The starting design is a 69-residue minibinder that lays its first helix against surface loops of 3-oxoacyl-[acyl-carrier-protein] reductase FabG. All structures here are computed, and every verdict on binding is a prediction from a modeled interface, not a measurement.

Target sequence: MQNGSRLTGRTAFVSGSGQNIGRAIALRLADEGCAIVVNGSRDSAAAEQTAAMVRERGAEALVAMGDVSDAQAVQTIAKAALERFGRVDILVNNAAVRPHKPFLETTDEDWSRVIDTALTGAFRLSRAFLPGMVDNGWGRIVNFAGMKAIRGYFEGAPISAAKHGVWGMTKALSEEFAPKGITANVISPGQIRKETETVDDPKRVASIPVGSMGRPEDIAGTVAFLVSDDARFVTGQMIAVNGGEET

Starting design: GRRNYQAADMDSDELFDYLENHHGEEPVRELIAVRERNGTPNFSNDELADVLDKYIDEDEFQQMAALYS

A model of the two together, with the target as the first chain:
Amino acid sequence: MQNGSRLTGRTAFVSGSGQNIGRAIALRLADEGCAIVVNGSRDSAAAEQTAAMVRERGAEALVAMGDVSDAQAVQTIAKAALERFGRVDILVNNAAVRPHKPFLETTDEDWSRVIDTALTGAFRLSRAFLPGMVDNGWGRIVNFAGMKAIRGYFEGAPISAAKHGVWGMTKALSEEFAPKGITANVISPGQIRKETETVDDPKRVASIPVGSMGRPEDIAGTVAFLVSDDARFVTGQMIAVNGGEET
Amino acid sequence: GRRNYQAADMDSDELFDYLENHHGEEPVRELIAVRERNGTPNFSNDELADVLDKYIDEDEFQQMAALYS
Repeated sequence: MQNGSRLTGRTAFVSGSGQNIGRAIALRLADEGCAIVVNGSRDSAAAEQTAAMVRERGAEALVAMGDVSDAQAVQTIAKAALERFGRVDILVNNAAVRPHKPFLETTDEDWSRVIDTALTGAFRLSRAFLPGMVDNGWGRIVNFAGMKAIRGYFEGAPISAAKHGVWGMTKALSEEFAPKGITANVISPGQIRKETETVDDPKRVASIPVGSMGRPEDIAGTVAFLVSDDARFVTGQMIAVNGGEET
Repeated sequence: GRRNYQAADMDSDELFDYLENHHGEEPVRELIAVRERNGTPNFSNDELADVLDKYIDEDEFQQMAALYS
């Protein structure tokens, strides 16, 4: 990279960035010079804490609260982001809910909640920010799957369906928008400890070849690469970040 | 033994969403008041149990723990 931070002048929207992986992404992109839109659905104090941490790093932050499963909320938060920063160059679709329940006990409401948050939310945010990326001739979309969800999550049919749907949507977005300078990829995390955990669970570590649980920063580092100019030839891909637990 | 709400593997957005959908805004307001009083965004399990045991009976707790474990 040149003398400046490699994302200087870029703005990133990170859904579900009030803690853990989403927070680590927001903080890492701030360290790279990026203005950050911090998002949460219910817990505004957590989102404000992330925004404060972004500002401590010398970057601008906006808190845009909204449940990504709600079409009107997405319109409102997208408008706020564009009014504040004029652009959103990087979209990280991190928000999801991951309940599991026996398939024969899964209600229509259980199904819809998962699909609407993980899949439809990513679609709505992508649709809201893609026009600006097209106009600028540059953009980055990073979506999320999950190691267990992609393999087939026991008692997790809704989340496995949603995450495979996100994978399919990502490939389609990549095909359609690559000519416009936009990449779209999926990160599939393995076992990542919460930001407040200081000790790994030995039973979980036993299955992880690198010998430790992942940290939110391990995911954030991969995001930082995928949204850089160095990743301009990486698009339509699923990138597993799981310490070798599955290959 | 005391219920372990932290074992449900929810972040605060997931927890607040669950509570609003099943019990309305009151338990969420109580948790926000606990956080404001203590000055930290995180909840100990004792703090969670002190609030949530008033709204969640044993059958619901077992279902909640299974749903988000």

The binder's Ser12, Asp13 and Phe16 gather around the target's Gly40–Asp43 loop. Binder helix 2 also reaches target Asp43, while helix 4 rests near target Pro99. Each mutant is built on and compared with the working design, the best so far.

What does S12Y+D13N do? In helix 1, Ser12 hydrogen-bonds to target Gln19 and Asp43, and Asp13 to the backbone of target Ser41, Arg42 and Asp43.

Prediction: The mutant scores below the start. It has no reliable modeled placement, and the two substitutions' effects cannot be separated.

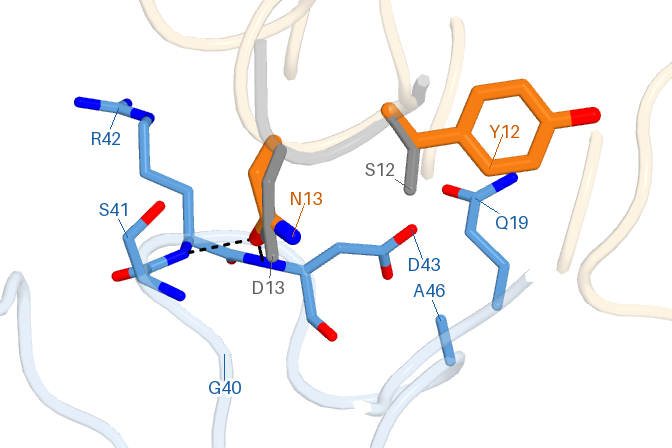
S12Y+D13N near target Gln19 and Gly40–Asp43, with old side chains gray, new ones orange and target residues blue. Throughout, dashed lines are the polar contacts of just the one model drawn; the text goes by what most predictions agree on, which may be fewer bonds.

How does D13T fare alone, replacing the aspartate that nestles against target Gly40 and Ser41?

Prediction: It is a poorer predicted binder. Its position is uncertain, but threonine probably cannot reproduce a carboxylate's hydrogen bonds to several backbone groups.

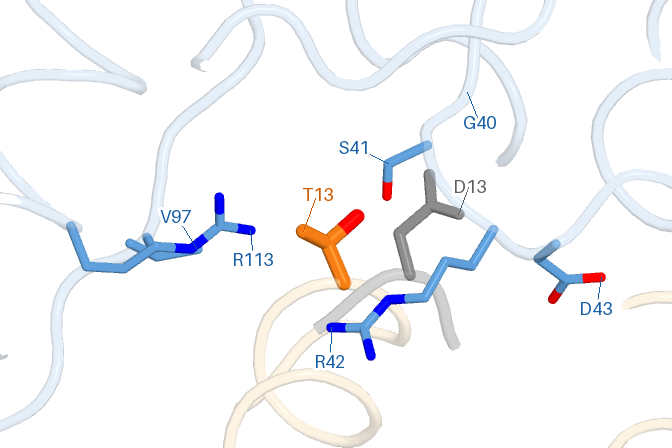
D13T beside the target's Gly40–Asp43 loop.

What about D13P+F16I, which changes that aspartate and the helix 1 ring lying against target Arg42 and Asp43?

Prediction: The pair is predicted to bind more weakly. No dependable arrangement emerges. Proline lacks aspartate's hydrogen-bonding side chain, though either substitution could be responsible.

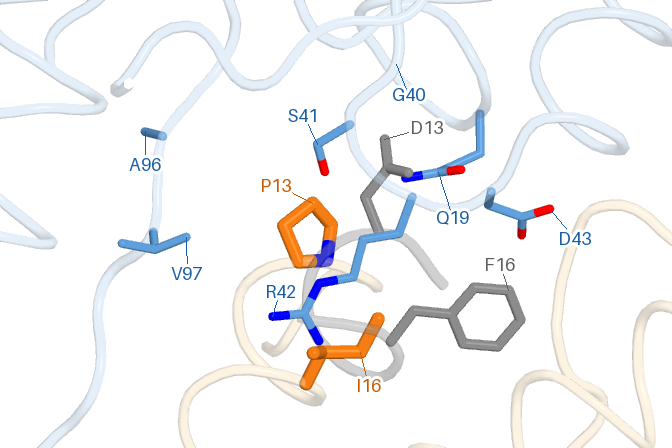
D13P+F16I with target Gln19, Gly40–Asp43 and Val97.

What follows from N21K+R35Q? Asn21 in helix 1 has no lasting target contact, while Arg35 in helix 2 forms a salt bridge with target Asp43 and touches Ala45.

Prediction: This mutant scores far above the start and becomes the working design. Lys21 grazes target Asp110, Gln35 hydrogen-bonds to target Asp43, and binder Pro41 gains contact with target Ala45 and Ala46. The shorter glutamine may let Pro41 settle closer, but this pair alone cannot assign credit.

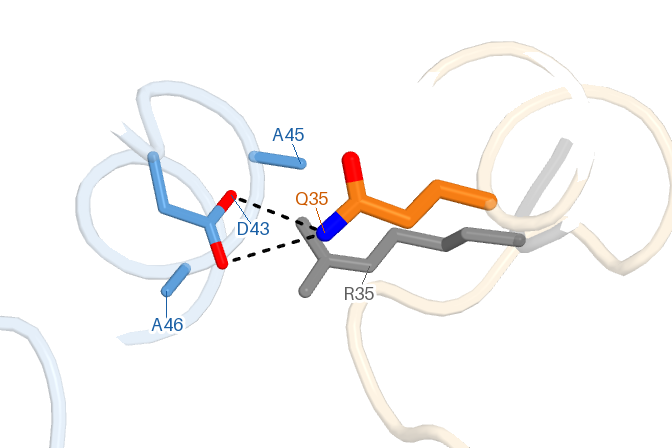
R35Q beside target Asp43, Ala45 and Ala46.

What happens when E20D shortens the helix 1 side chain that pairs with target Arg42?

Prediction: Predicted binding is about the same, and Glu20 stays. Aspartate keeps the salt bridge and rests against Arg42, so either acid seems to reach.

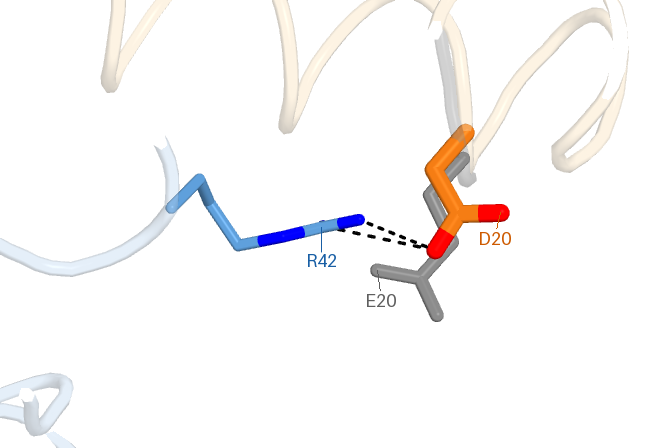
E20D next to target Arg42.

How does K21S compare, replacing the lysine that brushes target Asp110?

Prediction: It scores roughly level, and Lys21 is retained. Serine makes no persistent contact, suggesting that lysine contributed little to the earlier gain.

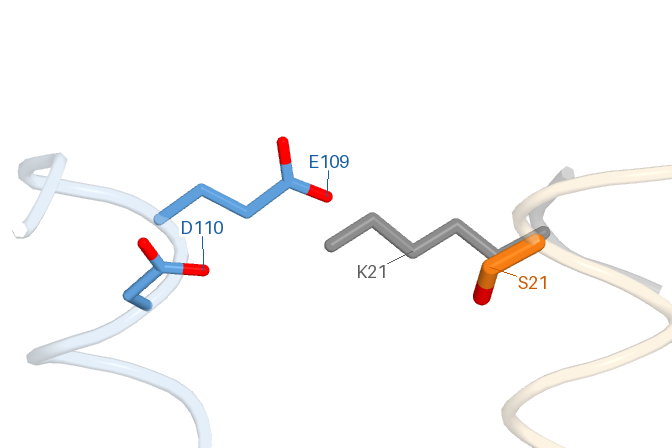
K21S with target Glu109 and Asp110.

What comes of S12D+T40I? Binder Ser12 hydrogen-bonds to target Gln19 and Asp43, and Thr40, in a binder loop, lightly touches target Gln49.

Prediction: The result is a far poorer predicted binder. It cannot be placed with confidence. Repulsion between the new Asp12 and target Asp43 is plausible, although T40I may contribute.

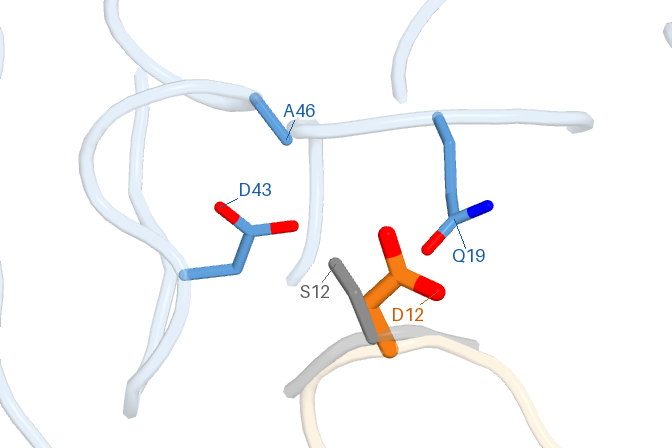
S12D near target Gln19, Asp43 and Ala46.

What is the effect of L67M in helix 4, where leucine contacts target Pro99 and Lys101 and shares a backbone hydrogen bond with His100?

Prediction: The mutant is predicted to bind more tightly, and Met67 joins the working design. It keeps the backbone bond and lies against Pro99 and His100, while binder Ser12 gains a hydrogen bond to target Gln19. Flexible, nonpolar methionine may follow this loop's contour better than branched leucine.

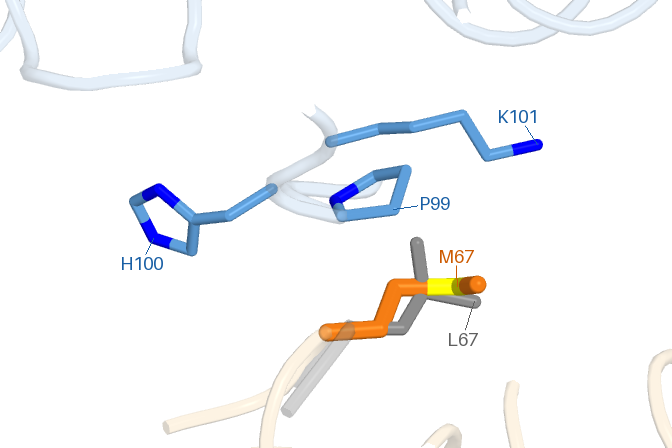
L67M against target Pro99, His100 and Lys101.

Where does Q35R rank, exchanging the glutamine that hydrogen-bonds to target Asp43 for the original arginine?

Prediction: It scores far below the working design. The salt bridge and Ala45 contact return, but binder Pro41 loses target Ala45 and Ala46. This isolates position 35: arginine's bulk apparently costs more in fit than its charge repays.

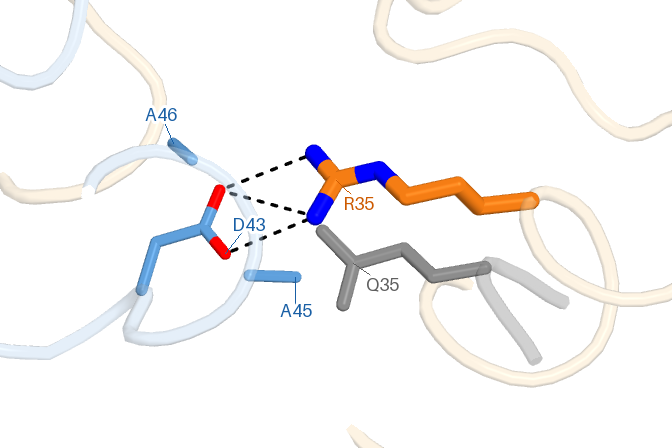
Q35R with target Asp43, Ala45 and Ala46.

How does F16Q+M67S perform? Binder Phe16 covers target Arg42 and Asp43, and Met67 leans on target Pro99 and His100.

Prediction: It is predicted to bind much more weakly. Gln16 still touches both neighbors, while Ser67 adds hydrogen bonds to His100 but gives up methionine's packing. Lost nonpolar surface at either site could explain the drop.

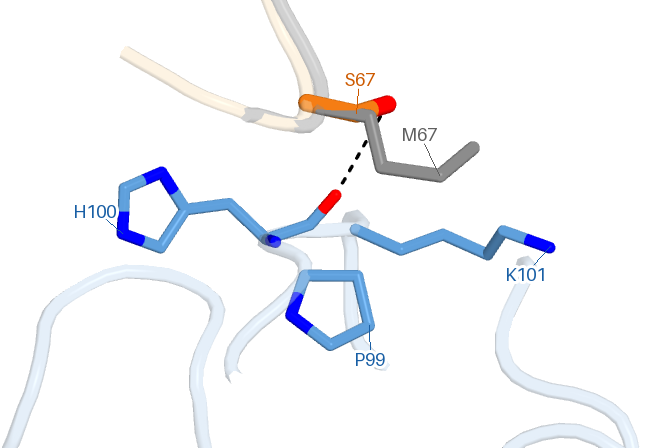
M67S beside target Pro99, His100 and Lys101.

What does Q6W+E20D bring? Gln6, in the binder's opening loop, hydrogen-bonds through its backbone to target Lys194, and Glu20 pairs with target Arg42.

Prediction: This is a much poorer predicted binder. Asp20 keeps the salt bridge, but Trp6 holds no stable contact, and binder Pro41 loses target Ala45, although hydrogen bonds appear elsewhere. Since E20D alone was neutral, the bulky tryptophan is the likelier cause.

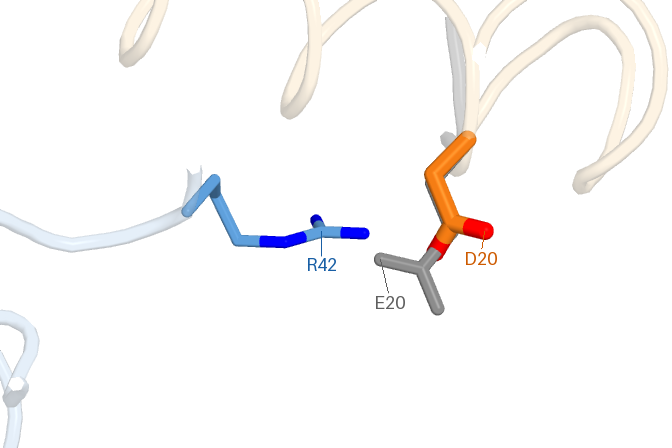
E20D facing target Arg42.

And Q6E, which places an acid at that same backbone contact with target Lys194?

Prediction: Modeled binding hardly changes, so Gln6 remains. Glutamate preserves the backbone bond, though binder Ser12 loses a hydrogen bond to target Gln19. Size may matter more than charge here.

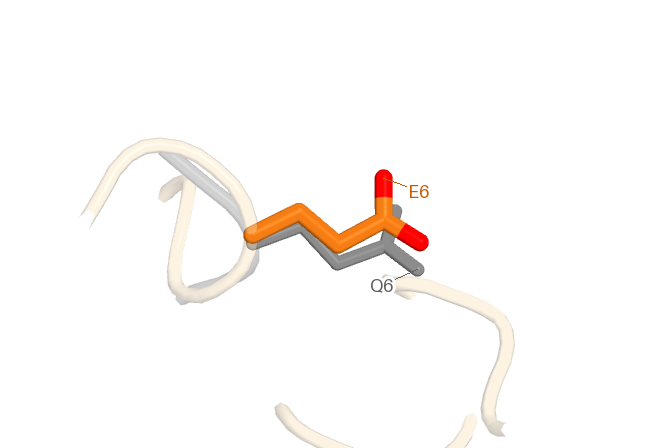
Q6E, with no target residue near enough to be drawn.

What results from D17Y? Asp17 in helix 1 forms salt bridges with target Arg42 and Arg113 and sits near the target's Asp67.

Prediction: The mutant is a better predicted binder and becomes the working design. Tyr17 lies against both arginines, and binder Glu14 picks up a salt bridge with Arg113. An aromatic ring suits arginine's flat face, and removing the acid may also ease repulsion from target Asp67.

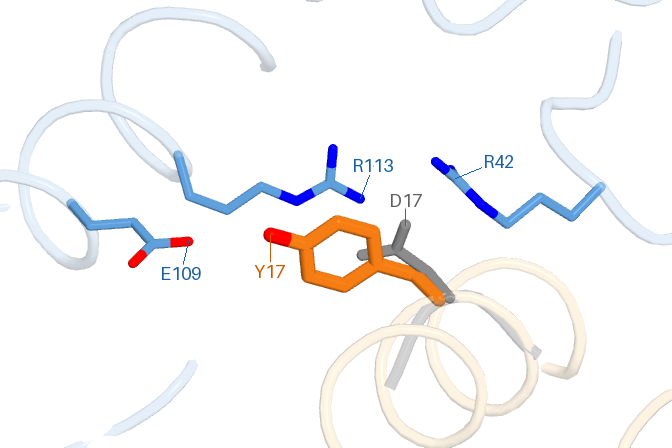
D17Y among target Arg42, Glu109 and Arg113.

How does F16V turn out, putting valine where the ring meets target Arg42 and Asp43?

Prediction: It scores far below the working design. Val16 reaches only Arg42, and binder Asp11 loses contact with target Gln19. Valine is probably too short to cover the loop, and is also less suited to a helix.

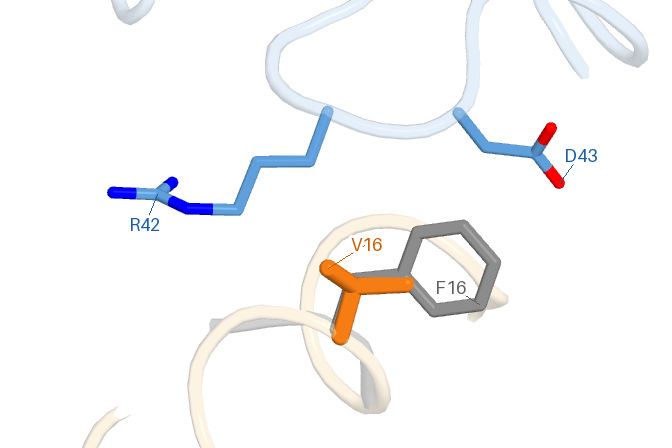
F16V beside target Arg42 and Asp43.

What if F16K replaces the same ring over target Arg42 and Asp43 with lysine?

Prediction: Weaker binding is expected, and Phe16 stays. Lys16 touches both residues and adds a salt bridge to Asp43, so the contacts alone do not explain the loss. The ring's broad shape may be what counts.

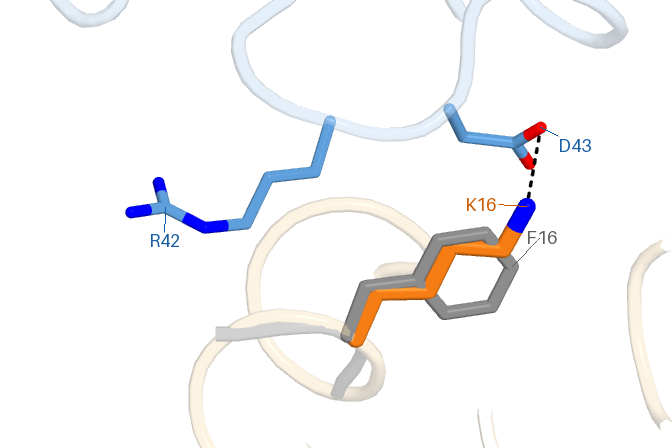
F16K beside target Arg42 and Asp43.

The best design overall carries D17Y+N21K+R35Q+L67M. It is predicted to bind far more tightly than the start, with a confidently modeled interface.

Final design: GRRNYQAADMDSDELFYYLEKHHGEEPVRELIAVQERNGTPNFSNDELADVLDKYIDEDEFQQMAAMYS

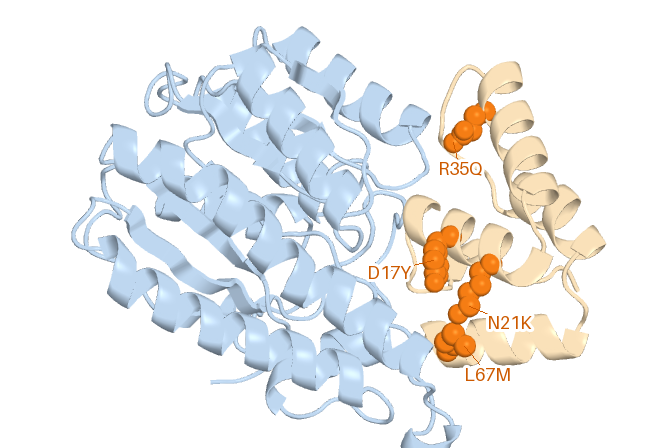
The final complex, with the target pale blue, the binder pale orange and the side chains of D17Y+N21K+R35Q+L67M as orange spheres.

Against FabG, the predictions favor a binder whose first helix grips the target's Gly40–Asp43 loop with a small hydrogen-bonding serine at 12, aspartate at 13 and phenylalanine at 16. Tyrosine at 17, flanked by acids at 14 and 20, suits target Arg42 and Arg113. Glutamine at 35 appears to let binder Pro41 meet target Ala45 and Ala46, and methionine at 67 fits against target Pro99. Binder position 21 accepts lysine or serine, 20 either acid, and 6 glutamine or glutamate. The predictions argue against replacing Asp13 or Phe16 and against arginine at 35, despite its salt bridge. On the weaker evidence of paired substitutions, they also disfavor tryptophan at 6, bulk or negative charge at 12, and serine at 67.